# Side-chain swaps in a nanobody designed against UPF0235 protein DCR71_04990

The starting design is a nanobody (VHH) modelled against UPF0235 protein DCR71_04990 from Dehalococcoidia. All structures and effects on binding are computed estimates, and none has been tested experimentally.

Target sequence: MPLDLQNTDESHAKIAVQITPSASKNEVIGMQNDVLRIKISAPPVKGKANKELIDYLSHLLGISKDRLDIIKGHTSKNKLISIEGLSKISVLEKILSDTTR

Starting nanobody: QVQLQESGGGLVQAGGSLRLSCAASGTIDRIALSGWYRQAPGKEREFVATINRKGNTVYADSVKGRFTISRDNAKNTVYLQMNSLKPEDTAVYYCAVRVRYGPNSYILRTYWGQGTQVTVSS

Computed backbone of the complex, before any changes:
């Protein structure tokens, strides 16, 4: 894992998300009360929604899936996601730039 | 090419309010985010607030509850309403827009305004 020269105090961003599973497509809805709301196209069974969430975030951020982890809320719609090597602000800006459909 | 024009800075007493404006012109169709940053003397430029095209916002912790970012799509203008101002808010405030290189690009180019001075006296 290479050391990022940006901000080491923010090397692991932690983002609160609320997912809505079984949606027709993956979609970032936006921020509400400091929680990022995301529709996920996978059902909430056998970890499928969690895998799809990680795949989707990996795509949006342009980073490898091993840099993403669900650290709380594995069985809940309300989850805490850890992102290695990016600041919280950088993560949120990248994710929110894709809500302009 | 995006051009930004800030206005609304000035001198205000602690506890007061100011409203900053940032009008964008040029090739504005790919603006994904619009926001405000600030730089106090001797400090690094720091994030203040950003807003996307749907109206979703992010704030620095130091300004949450006191500052509100908003936008007027018809005027291509972004505002920062600053309430309960403190001397620590004294800085040059910069408008910034983040523009996508292409429809599916993760890469954003940032355009900056020239800045507007905000001075909060005690």
């Amino acid at each position: 894992m290479p050391l990022d020269l940006q901000n080491t105090d923010e090397s692991h961003a932690k983002i609160a998300v609320q997912i809505t599973p079984s949606a027709s497509k993956n979609e970032v809805i936006g921020m509400q009360n400091d929680v990022l709301r995301i529709k996920i196209s996978a059902p909430p069974v056998k970890g499928k929604a969690n895998k799809e969430l990680i795949d989707y975030l990996s795509h949006l951020l342009g980073i490898s899936k091993d840099r993403l982890d669900i650290i709380k809320g594995h069985t809940s719609k309300n989850k805490l996601i850890s992102i290695e090597g990016l600041s919280k602000i950088s993560v949120l800006e990248k994710i929110l730039s894709d809500t302009t459909r | 090419q995006v051009q930004l024009q800030e206005s609304g800075g000035g001198l205000v007493q602690a506890g007061g309010s100011l409203r900053l404006s940032c009008a964008a012109s040029g090739t504005i169709d790919r603006i994904a985010l619009s926001g405000w940053y600030r730089q106090a003397p001797g400090k690094e430029r720091e994030f203040v607030a950003t807003i996307n095209r749907k109206g979703n916002t992010v704030y620095a912790d130091s300004v949450k509850g006191r500052f509100t970012i908003s936008r007027d799509n018809a005027k291509n203008t972004v505002y920062l309403q600053m309430n309960s101002l403190k001397p620590e808010d004294t800085a040059v405030y910069y408008c910034a827009v983040r523009v996508r290189y292409g429809p599916n690009s993760y890469i954003l180019r940032t355009y900056w305004g020239q800045g507007t001075q905000v001075t909060v006296s005690s």

Residues are numbered sequentially along each chain, without an antibody numbering scheme. The nanobody sits mainly on the target helix spanning Ile89 to Ser97 and the loop after it. CDR1 and CDR2 cover target Leu92, Leu96 and their neighbours, while binder Tyr37 and Arg98 pair with target Glu93. CDR3 also reaches target His59 to Gly62. Each variant is compared with the template, the best design up to that point.

## Thr50 to Tyr

Binder Thr50, in CDR2, only grazes target Glu93. With Tyr here, predicted affinity is lower. The variant has no reliable placement on the target, possibly because the ring needs more room than this site offers.

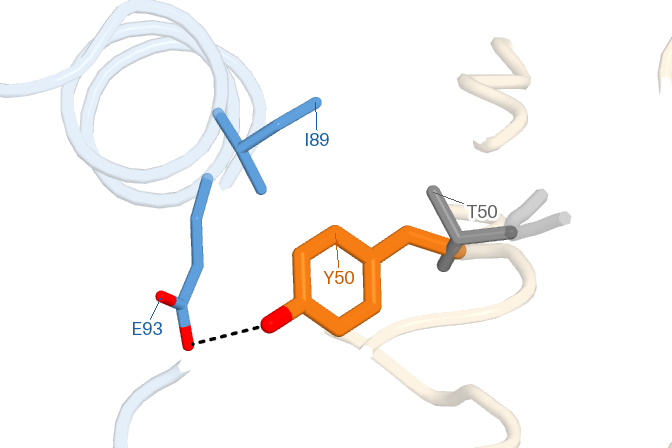
Thr50 to Tyr near target Ile89 and Glu93, with the old side chain gray, the new one orange and target residues blue. Only one of the repeated predictions is pictured each time, with dashes for its possible hydrogen bonds; the text goes by what most predictions agree on, which may be fewer bonds.

## Val58 to Phe

Val58 in CDR2 rests against target Leu92. The Phe variant is a far poorer predicted binder, and its position on the target becomes uncertain. Phe preserves the hydrophobic character, so its rigid bulk is the likelier problem.

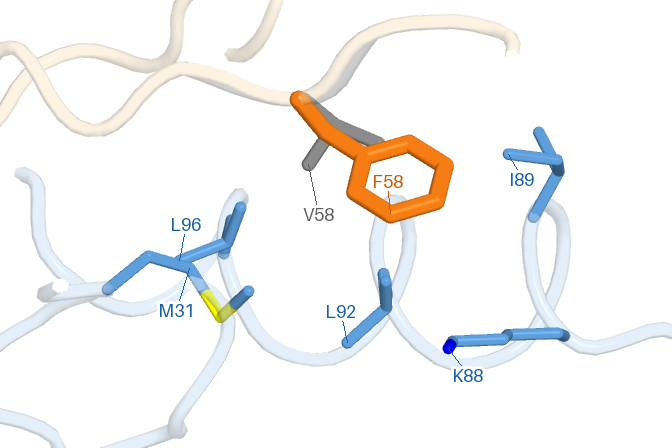
Val58 to Phe, overlaid on the template's pose, near target Met31, Leu92 and Leu96.

## Asn52 to Gln

Asn52 in CDR2 hydrogen-bonds to target Thr99 and to the backbone of target Leu96. Lengthening it to Gln is predicted to diminish binding sharply, and no dependable complex emerges. The extra methylene probably carries the amide past the position that the backbone bond requires.

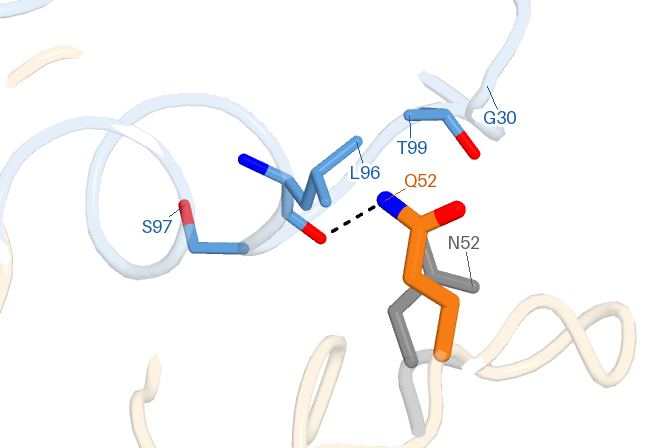
Asn52 to Gln beside target Leu96, Ser97 and Thr99.

## Asn56 to Ile

Asn56, also in CDR2, lies against target Leu96. On swapping it for Ile, the modelled interaction gets stronger. Ile56 keeps that contact and adds Gly30 and Met31 on a target strand, suggesting that a nonpolar side chain suits this patch better than an amide.

The gain comes despite changes elsewhere: binder Asn52 loses its hydrogen bond to target Thr99, binder Arg53 leaves target Thr100, and binder Asp61 approaches the like-charged target Asp34. This variant becomes the template.

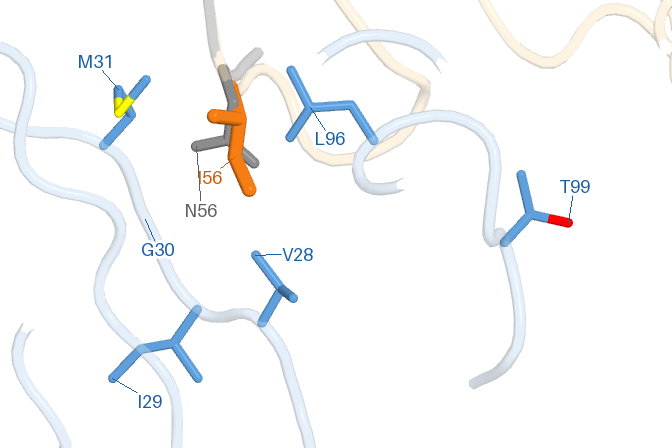
Asn56 to Ile among target Gly30, Met31 and Leu96.

## Ser105 to Pro

Ser105 in CDR3 has no consistent partner on the target. Pro leaves predicted affinity about the same. Its ring touches target Gly62, but this small contact apparently adds little, and the template keeps Ser.

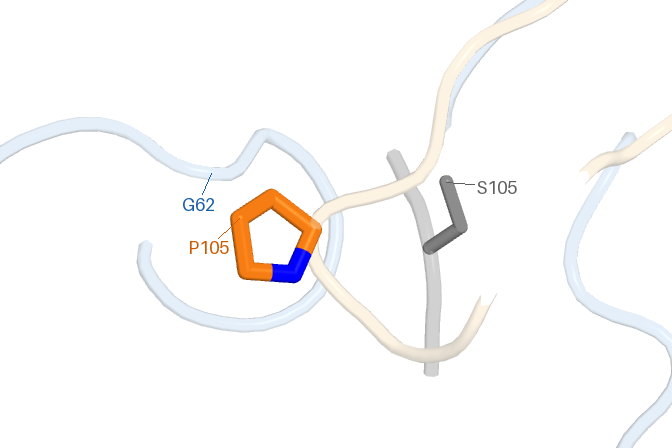
Ser105 to Pro next to target Gly62.

## Leu108 to Met

Leu108 in CDR3 leans on target Ser97. Replacing it with Met makes the modelled interaction much weaker, with no trustworthy binding arrangement. The modest Ser97 contact does not explain so large a loss; Leu may also help hold CDR3 in shape.

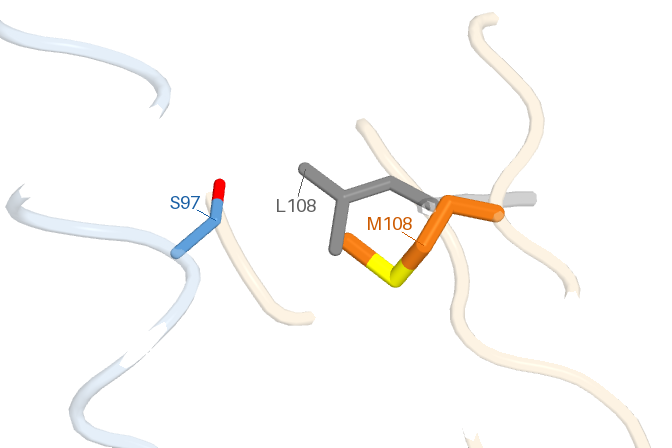
Leu108 to Met next to target Ser97.

## Lys54 to Arg

In the template, CDR2 Lys54 forms a salt bridge with target Glu27 and a hydrogen bond to the backbone of target Val28. The Arg variant is a poorer predicted binder. It retains the hydrogen bond but loses the salt bridge, so positive charge alone seems insufficient without the reach and geometry of Lys.

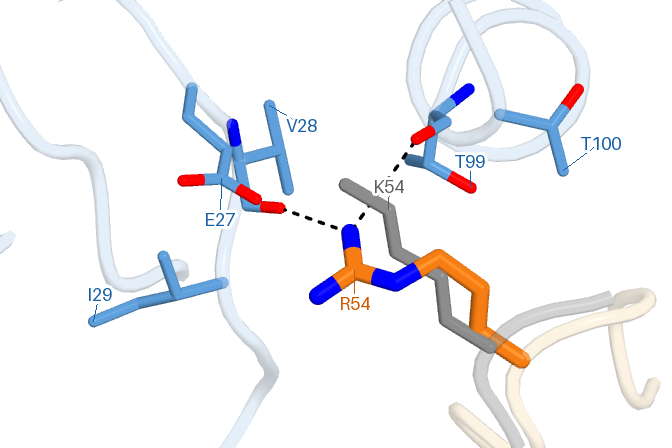
Lys54 to Arg near target Glu27 and Val28.

## Thr57 to Gly and Arg98 to Leu

Thr57 in CDR2 brushes target Met31, while Arg98 in CDR3 lies against target Glu93 and forms a salt bridge with it. Swapping them for Gly and Leu, respectively, lowers predicted affinity greatly and leaves the complex poorly defined. Leu cannot pair with a carboxylate, and Gly may loosen CDR2, but their effects cannot be separated here.

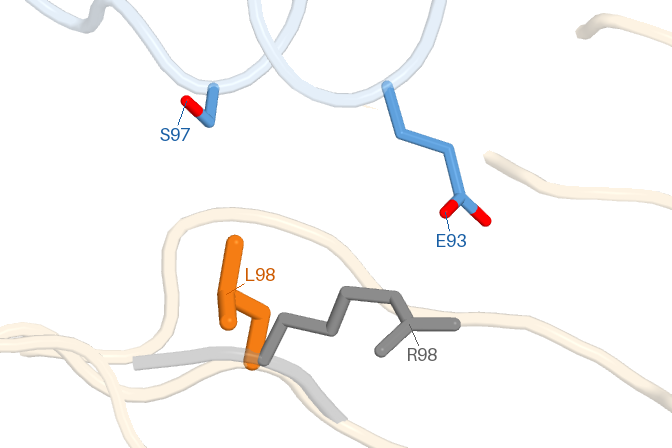
Arg98 to Leu, overlaid on the template's pose, near target Glu93 and Ser97.

## Val58 to Leu

Binder Val58 still contacts target Leu92. A swap to Leu is predicted to boost binding. Leu58 touches both Leu92 and Leu96, which lie about a turn apart on the target helix. It probably extends far enough to cover this hydrophobic face without the rigid bulk of Phe. Leu58 joins Ile56 in the template.

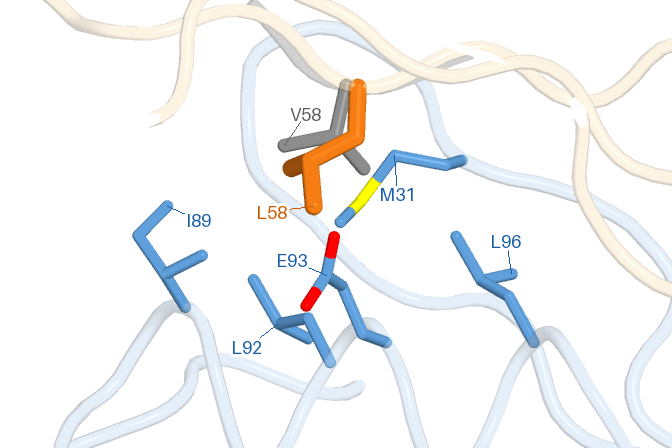
Val58 to Leu against target Leu92 and Leu96.

## Tyr106 to Gly

Tyr106 in CDR3 now lies across target Leu61 and Gly62. Removing its side chain with Gly makes little difference to predicted binding. Gly106 has no lasting target contact, which suggests that the ring contributes little overall. The template is unchanged.

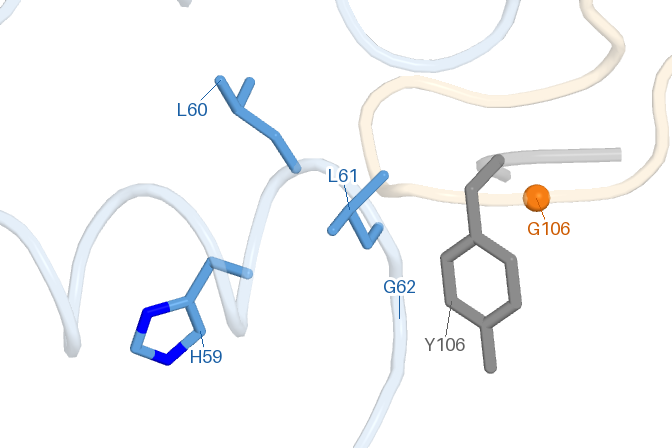
Tyr106 to Gly beside target His59, Leu60, Leu61 and Gly62.

## Leu58 to Val and Leu108 to Ile

Binder Leu58 spans target Leu92 and Leu96, and binder Leu108 meets target Ser97. With Val at 58 and Ile at 108, the design is a much poorer predicted binder and cannot be placed with confidence. Val presumably gives up the Leu96 contact, but the previous template docked with Val58. That points to Ile108, branched closer to the backbone than Leu, as a further liability.

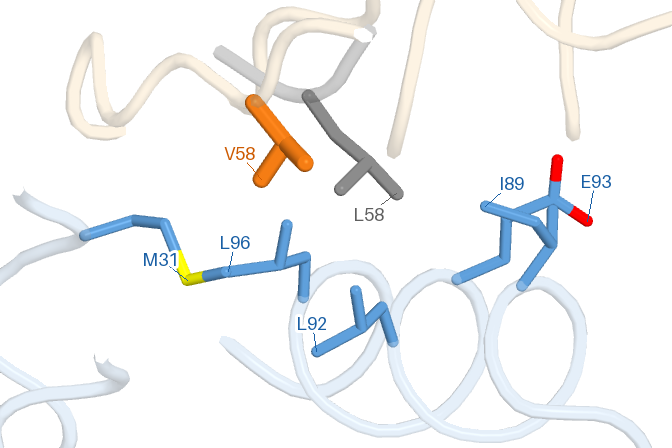
Leu58 to Val near target Leu92 and Leu96.

## Thr50 to Ala

Binder Thr50 remains at the margin of target Glu93. Trimming it to Ala leaves the modelled interaction essentially unchanged, and Ala makes no regular target contact. Taken with the Tyr variant, this suggests that the position tolerates less bulk more readily than more. Thr stays in the template.

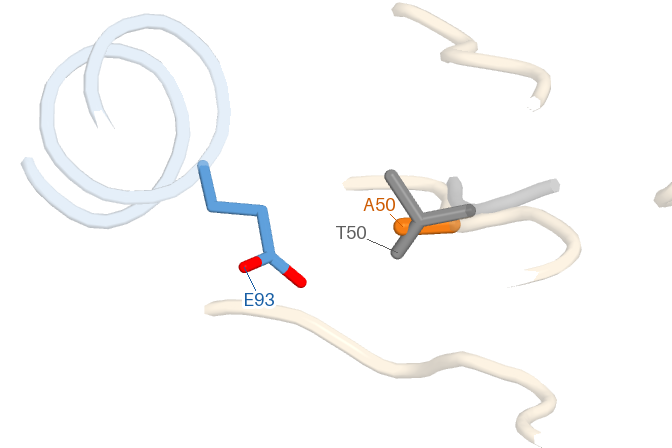
Thr50 to Ala near target Glu93.

## Leu33 to Tyr and Lys54 to His

Leu33 in CDR1 nestles against target Glu93, Leu96 and Ser97, while binder Lys54 engages target Glu27 and Val28. Introducing Tyr33 and His54 together is predicted to diminish binding severely. No clear docking arrangement remains. Tyr may crowd the helix, and the shorter, mostly neutral His is unlikely to sustain the salt bridge; either or both could be responsible.

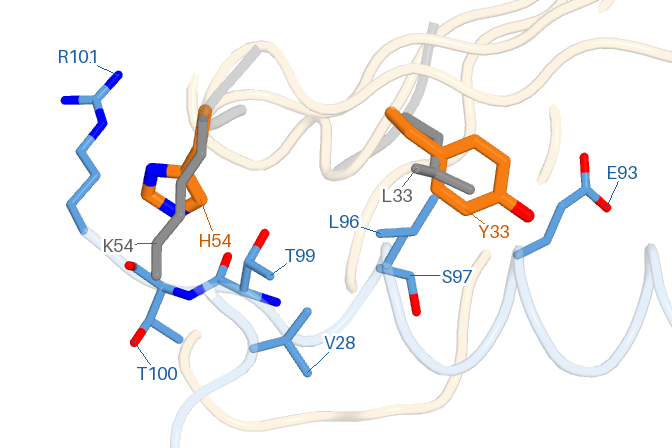
Leu33 to Tyr and Lys54 to His, overlaid on the template's pose, near target Val28, Glu93, Leu96 and Ser97.

## Ile56 to Tyr

Binder Ile56 sits against target Gly30 and Leu96. When it becomes Tyr, the modelled interaction gets far weaker and the orientation on the target is unresolved. The space between strand and helix appears to suit a compact aliphatic group better than a large ring with a polar tip.

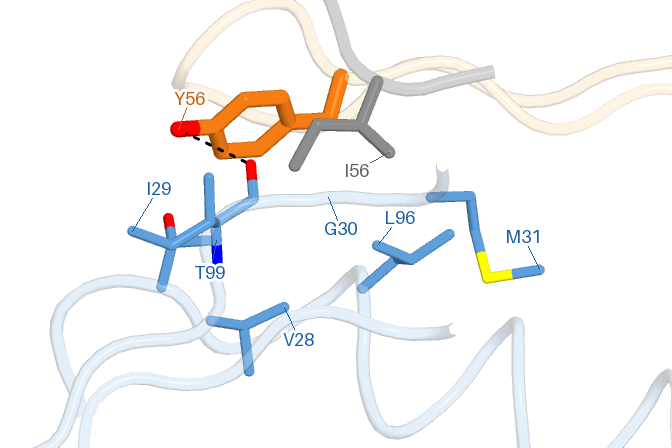
Ile56 to Tyr among target Gly30, Met31 and Leu96.

## Asn52 to Gln with Ile56 and Leu58 present

In this template, binder Asn52 touches target Leu96 and hydrogen-bonds to its backbone, with no bond to Thr99. Predicted affinity is again much lower with Gln, and no convincing complex forms in the model. The same result in both backgrounds suggests that the fit at Leu96 depends on the shorter amide.

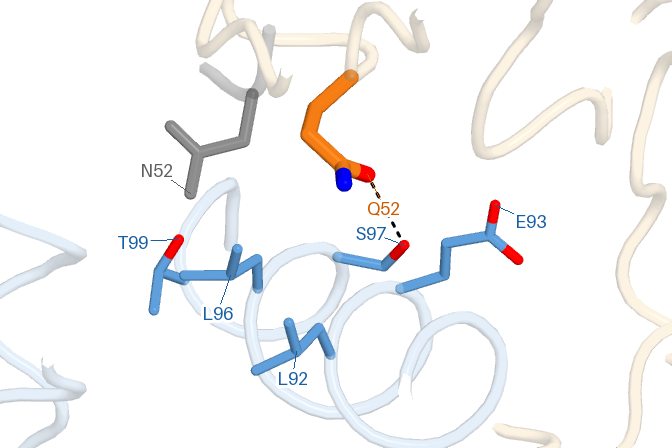
Asn52 to Gln near target Glu93, Leu96 and Ser97.

## Leu33 to Phe

Binder Leu33, which contacts target Glu93, Leu96 and Ser97, is here swapped alone for Phe. The result is a far poorer predicted binder whose placement is in doubt. A ring without a hydroxyl is enough to cause the loss, so crowding against the helix is a plausible reason, and it may apply to Tyr33 too.

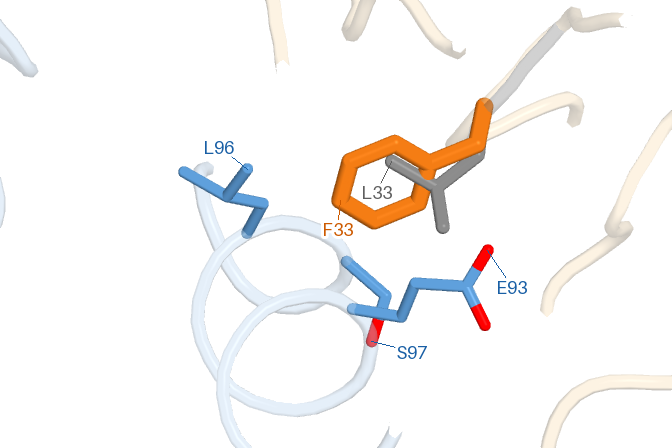
Leu33 to Phe, overlaid on the template's pose, near target Glu93, Leu96 and Ser97.

## Arg98 to Lys and Tyr106 to Thr

In CDR3, Arg98 forms a salt bridge with target Glu93, and Tyr106 covers target Leu61 and Gly62. With Lys98 and Thr106 in their place, predicted affinity is higher. Lys98 keeps the salt bridge and also rests against Glu93. Thr106 preserves the Leu61 and Gly62 contacts and gains a hydrogen bond from its backbone to target Lys94.

The smaller side chains may let CDR3 settle closer to the helix, although neither swap can be credited separately. Both enter the template.

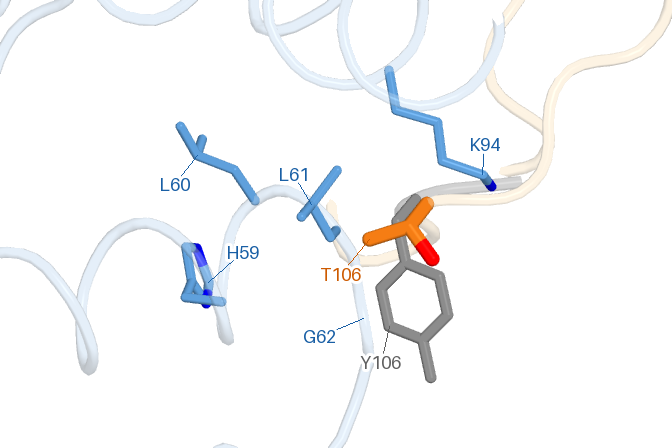
Tyr106 to Thr near target Leu61, Gly62 and Lys94.

## Leu108 to Asp

Binder Leu108 still abuts target Ser97. With Asp, the modelled interaction gets much weaker. The nanobody shifts on the target, and Asp108 finds no stable partner. A negative charge near target Glu93 may be unfavorable, but Met and Ile also fare poorly, so losing the shape of Leu is the more general explanation.

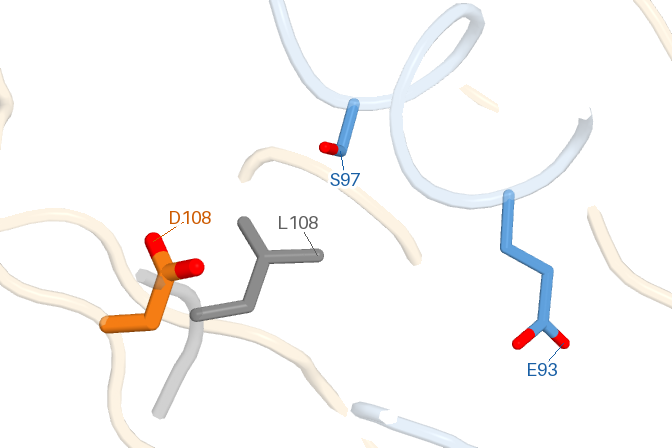
Leu108 to Asp near target Glu93 and Ser97.

## Leu58 to Met and Thr106 to Ala

Binder Leu58 covers target Leu92 and Leu96, while binder Thr106 touches target Leu61 and Gly62 and bonds through its backbone to target Lys94. Swapping in Met58 and Ala106 leaves predicted binding about level. Met keeps both leucine contacts and adds target Met31. Ala loses Gly62 but retains Leu61 and the hydrogen bond, which needs no side chain. The swaps may each be neutral or may offset one another, and neither is carried forward.

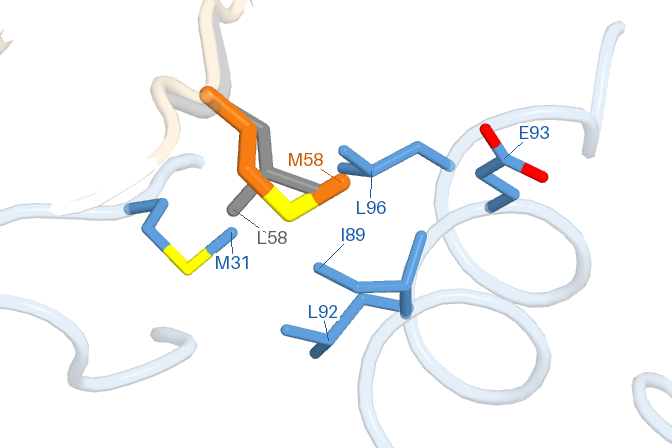
Leu58 to Met near target Met31, Leu92 and Leu96.

## The final design

The best design overall carries Asn56 to Ile, Val58 to Leu, Arg98 to Lys and Tyr106 to Thr. It is a far better predicted binder than the starting nanobody, though confidence in its modelled interface is only moderate.

Final nanobody: QVQLQESGGGLVQAGGSLRLSCAASGTIDRIALSGWYRQAPGKEREFVATINRKGITLYADSVKGRFTISRDNAKNTVYLQMNSLKPEDTAVYYCAVKVRYGPNSTILRTYWGQGTQVTVSS

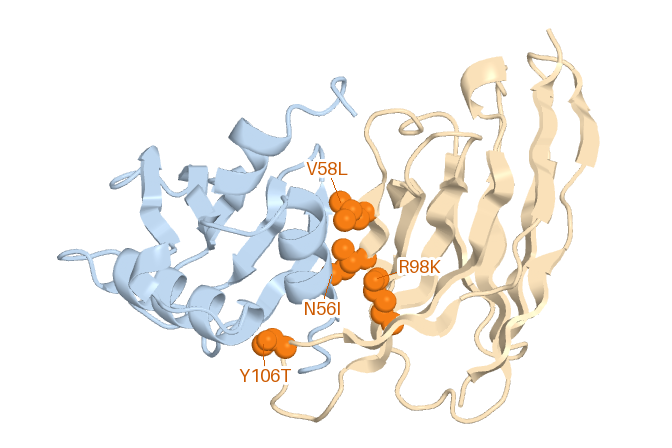
The final complex, with the target pale blue, the binder pale orange and side chains that differ from the start shown as orange spheres.

## What this target wants from a binder

The predictions favor aliphatic side chains fitted closely around target Leu92 and Leu96. Binder Leu33 meets the helix at Glu93, Leu96 and Ser97, Leu58 spans both leucines, and Ile56 links Leu96 to the target strand at Val28 to Gly30. Leu is also preferred at binder position 108, beside target Ser97.

Around this core, the models favor polar groups of the appropriate length: Asn52 for the backbone of target Leu96, Lys54 for target Glu27, and a positive residue at 98 for target Glu93. The best design pairs Lys98 with Thr106, whose backbone bonds to target Lys94. Binder Phe47 on target Ile89, and the polar links from Tyr37, Lys64 and Arg100 to target Glu93, Asp34 and Ser97, respectively, appear in both the first and final models but are not tested by any swap.

Binder positions 105 and 106 appear permissive, and position 50 accepts a smaller residue. The predictions argue against aromatic rings at 33, 50, 56 and 58, and against even conservative-looking swaps such as Gln at 52, Arg at 54 or Met at 108.